Reading an Interface One Replacement at a Time: A Minibinder on a DUF402 Domain

The target is a DUF402 domain-containing protein from Eubacteriales, and the sequence shown may be one domain of it. The binder is a 63-residue minibinder made of three helices. No one has measured binding here: the structures and the effects described all come out of a structure prediction model.

Target sequence: MISMSSNGNIKLWTAQSKIVVDTIESKGIYHVKREFILNKYREISKLFLEPYDWFVGRASKIITPPPGAEYAIWMYANPGMISNYGPGDYIIEAEVPRDNVLMLDEGKWLRILNLSYIPLDSKDEERFKNSIREYGLTHDSQAYTSNFYPALKREITRSWDRLFDDSIKLSEFRMGALWELKREWIKEISEPK

Starting binder sequence: MSFDIESDAEDLIQRAIRLAKKLKKKNGSKSIKELLKELEEILDKYDKDDKGFIFVKRYIIDF

In the modelled complex, the binder's first helix runs past target residues Leu47, Phe48, Leu113 and Asn114, with binder Asp8 in a salt bridge to target Arg111. Just ahead of that helix, binder Phe3 rests against Gly107, Arg111, Leu170 and Ser171. The second helix sits near target Arg42, Glu43 and Ile44, where binder Glu38 pairs with Arg42. The third helix and the tail contribute most of the rest: binder Lys57 pairs with target Glu106, Arg58 pairs with Asp89, Ile61 lies against Trp74, Trp109, Leu110 and Met175, and Phe63 sits among Val32, Phe36, Ile37 and Tyr52. Each variant below is compared with the current lead, which at first is this design.

1. What is the effect on binding of Asp8 to Glu together with Ile54 to Lys? Prediction: binding improves, and this variant becomes the current lead. Position 8 is on the first helix, and Glu8 keeps the salt bridge with target Arg111 while adding packing on Leu110 and a side-chain hydrogen bond to Asn114. Position 54 is on the third helix, where Ile54 touches target Ile82 and Ser83; Lys54 instead hydrogen-bonds to the backbone of Gly80 and lies against Met81 and Ser83. Glu's longer side chain may explain its extra reach, but the two replacements are not separated.

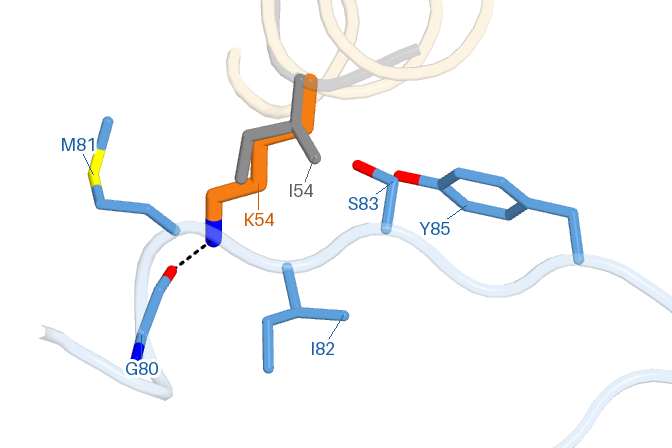
Ile54 to Lys, with the old side chain in gray, the new one in orange and target residues including Gly80, Met81 and Ser83 in blue. Each close-up shows one of several predicted models, with close polar atoms joined by dashes; the text counts only contacts that most of the models share.

2. Would you say the variant with Phe3 to Tyr, Ile32 to Leu, Phe55 to Arg and Tyr59 to Ile is a gain or a loss for binding? Prediction: seemingly a loss, so the current lead stays. Tyr3 keeps its neighbours and adds a hydrogen bond to the backbone of target Gly107, and Leu32 still rests on Glu43. On the third helix, though, Arg55 drops its contacts with Ser83 and Tyr85, and Ile59 loses backbone hydrogen bonds to Lys40 and Tyr41 along with most of its packing. Those losses probably outweigh the gain at position 3, though no single replacement can be blamed.

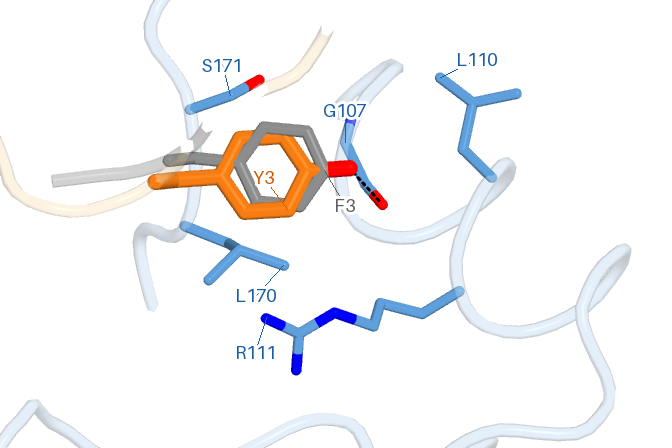
Phe3 to Tyr beside target residues Gly107, Arg111, Leu170 and Ser171.

3. Does combining Asp11 to Leu, Leu19 to Ala, Asp62 to Lys and Phe63 to Tyr improve the binder's affinity for the target? Prediction: no, affinity holds steady, and the lead is unchanged. On the first helix, Leu11 packs on target Asn114 and the smaller Ala19 still reaches Ile44. In the tail, Lys62 gives up Asp62's contacts with Lys40 and Tyr76 but forms a salt bridge with Asp89, an attraction between opposite charges. Tyr63 keeps Val32, Phe36, Ile37 and Lys40 but no longer packs on Tyr52. Gains and losses may simply offset each other.

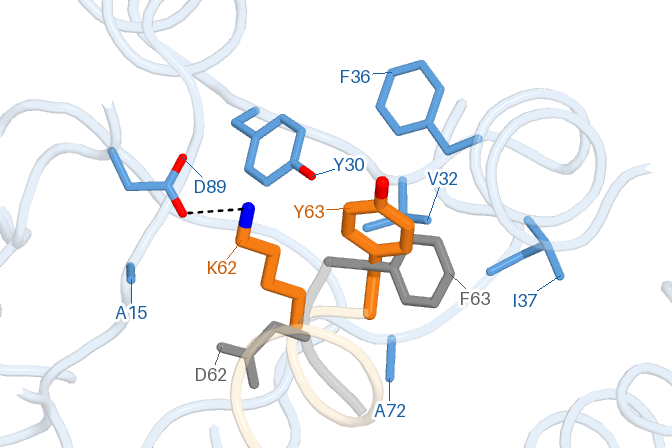
Asp62 to Lys and Phe63 to Tyr, near target residues Val32, Ile37 and Asp89.

4. Is the Ile61 to Tyr variant a weaker or a stronger partner for the target? Prediction: stronger, and it takes over as the current lead. Position 61 is near the end of the third helix, where Ile61 packs on target Trp74, Leu110 and Met175. Tyr61 keeps Trp74 and Met175, adds Tyr76, Glu106 and Trp109, and hydrogen-bonds to Glu106. As the only replacement made, it can be credited with the predicted gain. The likely reason is that a larger aromatic ring with a polar hydroxyl suits a site offering both aromatic surface and an acid.

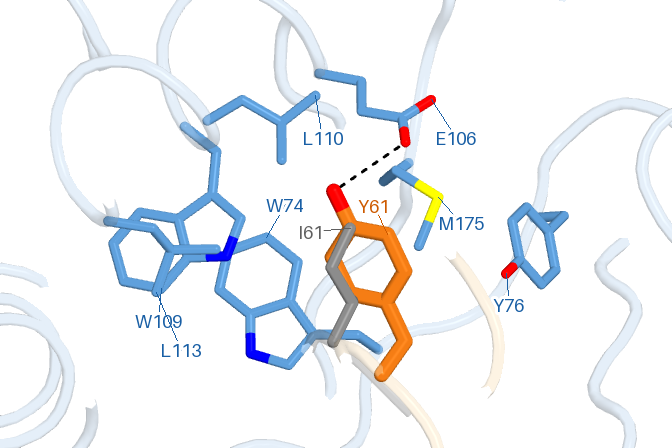
Ile61 to Tyr among target residues Trp74, Tyr76, Glu106, Trp109 and Met175.

5. Relative to the current lead, does the variant with Asp11 to Leu, Phe55 to Tyr, Lys57 to Phe and Asp62 to Gln bind more tightly or more loosely? Prediction: tighter, and it becomes the current lead. Leu11 trades a hydrogen bond to target His139 for packing on Asn114. Tyr55 loses steady contact with Tyr85. Phe57 gives up the salt bridge with Glu106 and keeps only Met81. Gln62 retains the backbone hydrogen bond to Lys40, and its side chain adds hydrogen bonds to Asp89 and the backbone of Ala15. One plausible contribution is that uncharged Gln62 avoids the repulsion Asp62 would feel near Asp89, but the four effects are not isolated.

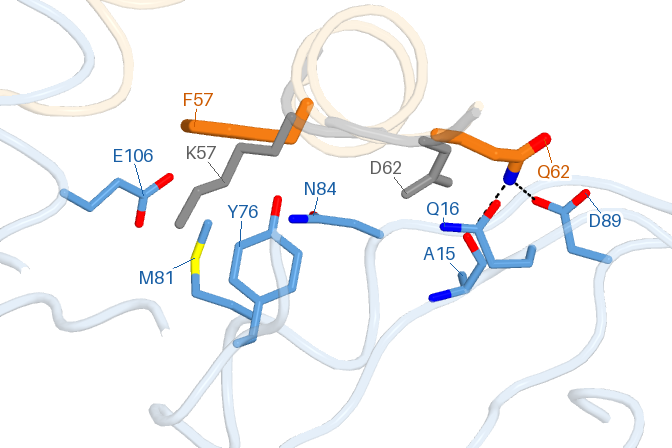
Lys57 to Phe and Asp62 to Gln, near target residues Ala15, Met81, Asp89 and Glu106.

6. Do Phe53 to Tyr and Phe63 to Tyr improve binding, or are they a liability? Prediction: neither; the pair is neutral, and the lead stays. Position 53, on the third helix, has no steady target contact with either residue. In the tail, Tyr63 keeps its backbone hydrogen bond to target Gln16 and its packing on Val32 and Tyr52. It loses contacts with Tyr30 and Ile37 but gains a side-chain hydrogen bond to Tyr52. Both residues are aromatic, which probably explains why the exchange costs little.

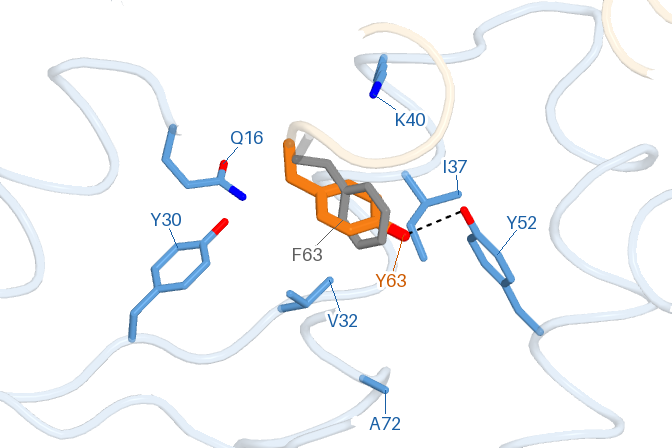
Phe63 to Tyr, with target residues including Gln16, Val32, Ile37 and Tyr52.

7. How does pairing Phe53 to Tyr with Arg58 to Lys affect binding? Prediction: binding is essentially unaltered, and the lead remains. Tyr53 again makes no steady contact. On the third helix, Lys58 preserves both the backbone hydrogen bond to target Lys40 and the salt bridge with Asp89, and also packs on Tyr85. Arg and Lys both carry a positive charge, which is likely what matters opposite Asp89.

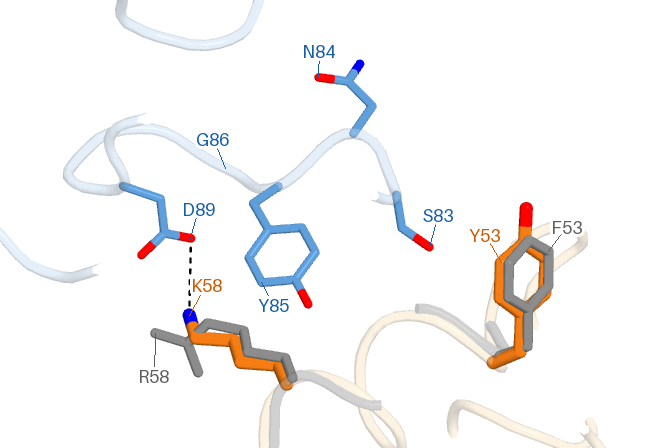
Phe53 to Tyr and Arg58 to Lys, with target residues Tyr85 and Asp89 among those drawn.

8. In your view, is the variant with Ala16 to Phe and Leu39 to Glu a gain or a loss for binding? Prediction: seemingly a loss, and a large one, so the lead stays. On the first helix, Phe16 actually gains packing on target Tyr41, Ile44, Leu47 and Phe48, where Ala16 made only slight contact. On the second helix, Glu39 loses Leu39's light touch on Ile44, and two neighbours let go: Ser31 from Glu43, and Glu38 from Arg42. The bulk of Phe16 may crowd the second helix away from the target, but Glu39 could share the blame.

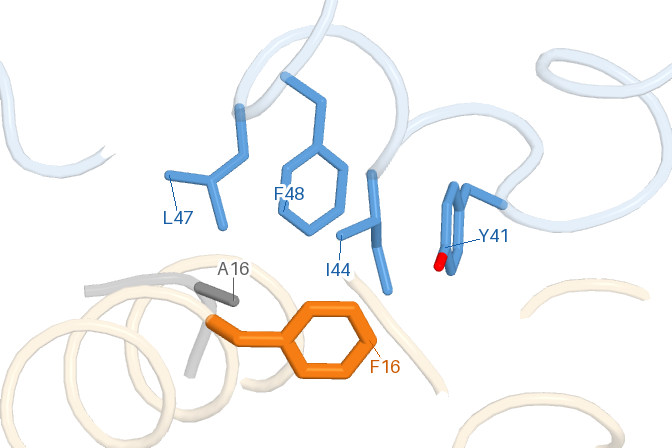
Ala16 to Phe against target residues Tyr41, Ile44, Leu47 and Phe48.

9. Does Leu19 to Ala, made together with Arg58 to Lys, improve affinity for the target? Prediction: no, affinity is steady, and the lead holds. Ala19, on the first helix, loses Leu19's packing on target Lys46 and keeps only a faint contact with Ile44. Lys58 retains its backbone hydrogen bond to Lys40 and its salt bridge with Asp89. The trimmed side chain at position 19 seems to matter little, perhaps because Leu19 has few contacts to lose.

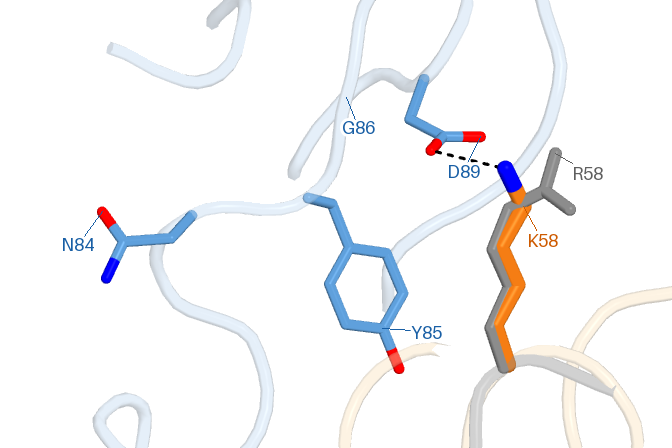
Arg58 to Lys near target residues Tyr85 and Asp89.

10. Is the variant with Glu8 to Asp, Leu11 to Asn, Ile32 to Ala and Lys54 to Ile a weaker or a stronger partner? Prediction: much weaker, so the lead is kept. Asp8 holds its salt bridge with target Arg111 but loses packing on Leu110 and a side-chain hydrogen bond to Asn114. Asn11 hydrogen-bonds to Asn114 and His139. Ala32 nearly loses Glu43, and Ile54 shifts from Ser83 to Asn84 and Tyr85. Asp's shorter reach may contribute, but the contacts don't fully account for so large a drop, and the replacements came together.

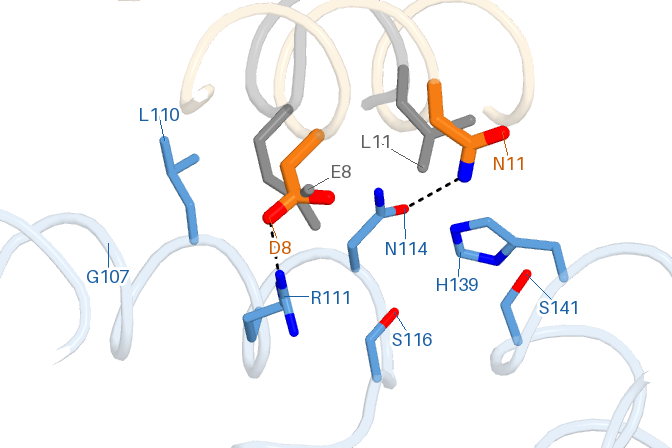
Glu8 to Asp and Leu11 to Asn, near target residues Arg111, Asn114 and His139.

11. Set against the current lead, is the variant carrying only Arg58 to Lys tighter or looser? Prediction: neither; affinity matches the lead, which stays. Lys58 keeps the salt bridge with target Asp89 and packs on it, although the backbone hydrogen bond to Lys40 is absent in this model. With no other replacement present, this supports the idea that either positively charged residue serves here.

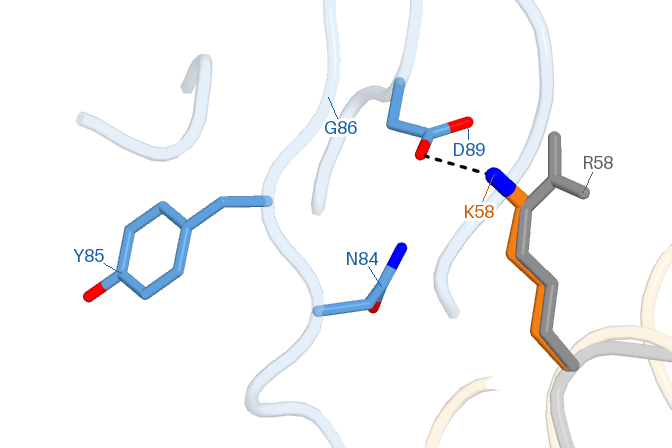
Arg58 to Lys as a lone replacement, with target residue Asp89 among those drawn.

12. Does Lys24 to Ile improve binding, or is it a liability? Prediction: neither; it is neutral, and the lead is unchanged. Position 24 is on the first helix and has no steady target contact before or after. Swapping a charged side chain for a greasy one probably changes little because the target is out of reach.

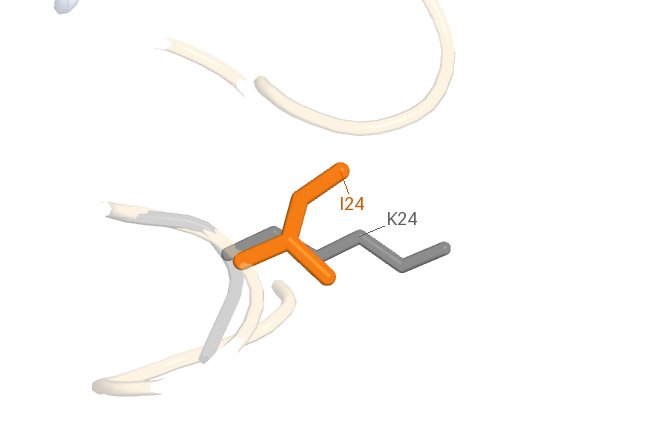
Lys24 to Ile, with no target residue close enough to be drawn.

13. What does Lys22 to Glu do to binding? Prediction: binding is unaltered, and the lead stays. This first-helix position also lacks steady target contact with either residue. Even a reversal of charge seems to go unnoticed, presumably because no partner is nearby.

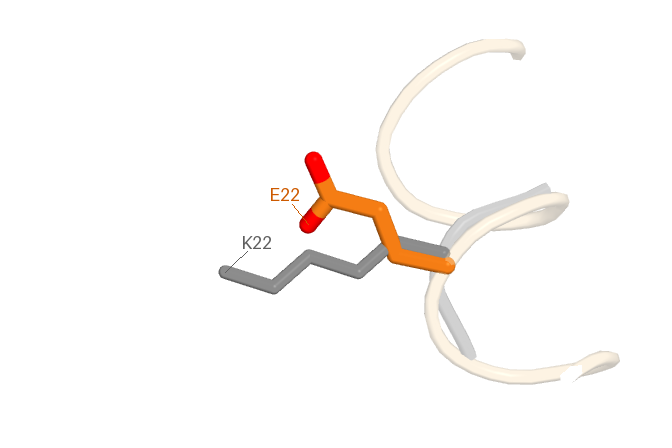
Lys22 to Glu, with no target residue close enough to be drawn.

14. Would you call the variant with Phe3 to Arg, Ile5 to Tyr, Phe53 to Gln and Tyr61 to Leu a gain or a loss? Prediction: seemingly a loss, and the lead remains. Arg3 abandons all of Phe3's packing on target Gly107, Arg111, Leu170 and Ser171. Tyr5, at the start of the first helix, keeps its neighbours and adds a hydrogen bond to Glu106. Gln53 makes no steady contact. Leu61 keeps Trp74 and Tyr76 but loses Glu106, Trp109 and Met175. Losing the larger, polar-tipped ring at 61 probably hurts, though Arg3 may matter as much.

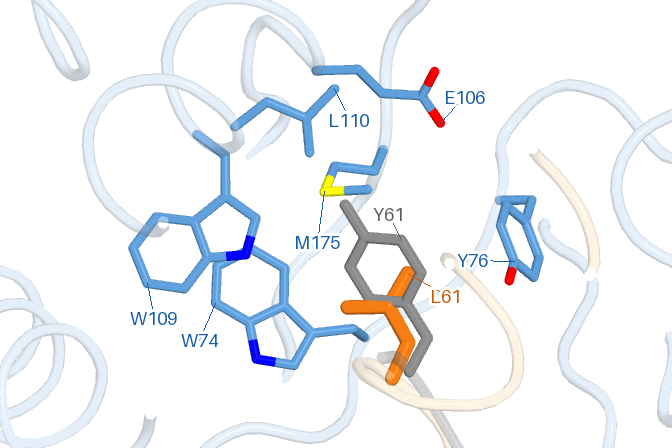
Tyr61 to Leu beside target residues Trp74, Glu106, Trp109 and Met175.

15. Does Met1 to Gln improve the binder's affinity? Prediction: no, affinity is steady, and the lead is kept. Met1, at the loose start of the chain, only grazes target Ser122, and Gln1 makes no steady contact. There is probably too little interaction here for the exchange to matter.

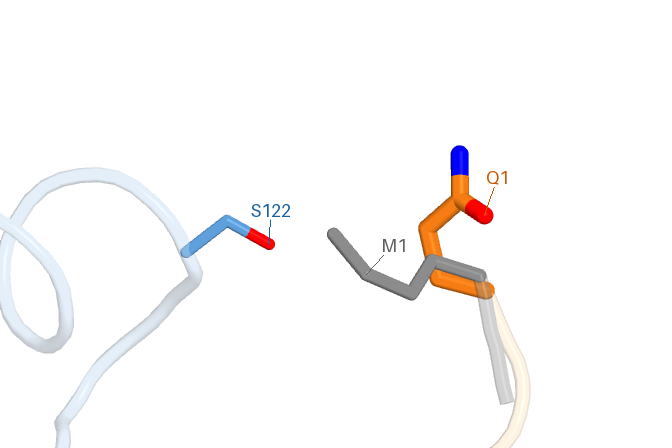
Met1 to Gln near target residue Ser122.

The overall best is therefore the variant from paragraph 5, predicted to bind far better than the starting design. It carries Glu8, Leu11, Lys54, Tyr55, Phe57, Tyr61 and Gln62.

Final binder sequence: MSFDIESEAELLIQRAIRLAKKLKKKNGSKSIKELLKELEEILDKYDKDDKGFKYVFRYIYQF

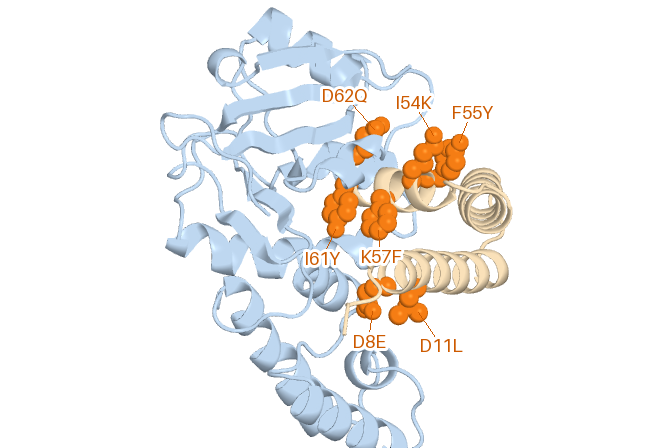
The whole final complex, with the target in pale blue, the binder in pale orange and side chains that differ from the start as orange spheres.

What does this target want from a binder? The clearest preference is at position 61, where the predictions favor Tyr, a large aromatic with a hydroxyl, among target Trp74, Trp109 and Glu106. Position 58 wants a positive charge facing Asp89, and Arg or Lys will do. Position 63 accepts Phe or Tyr beside Val32 and Tyr52.

Other preferences are less certain because the replacements came in groups. An acid at position 8 suits Arg111, with Glu appearing in the stronger designs. Leu11, Phe57 and Gln62 belong to a favored combination, but their separate shares are unknown. Keeping Phe3 and Tyr59 looks prudent, as does avoiding a bulky residue at 16. Position 19 tolerates Ala, while positions 1, 22 and 24 appear free to vary, at least for the single replacements tried there.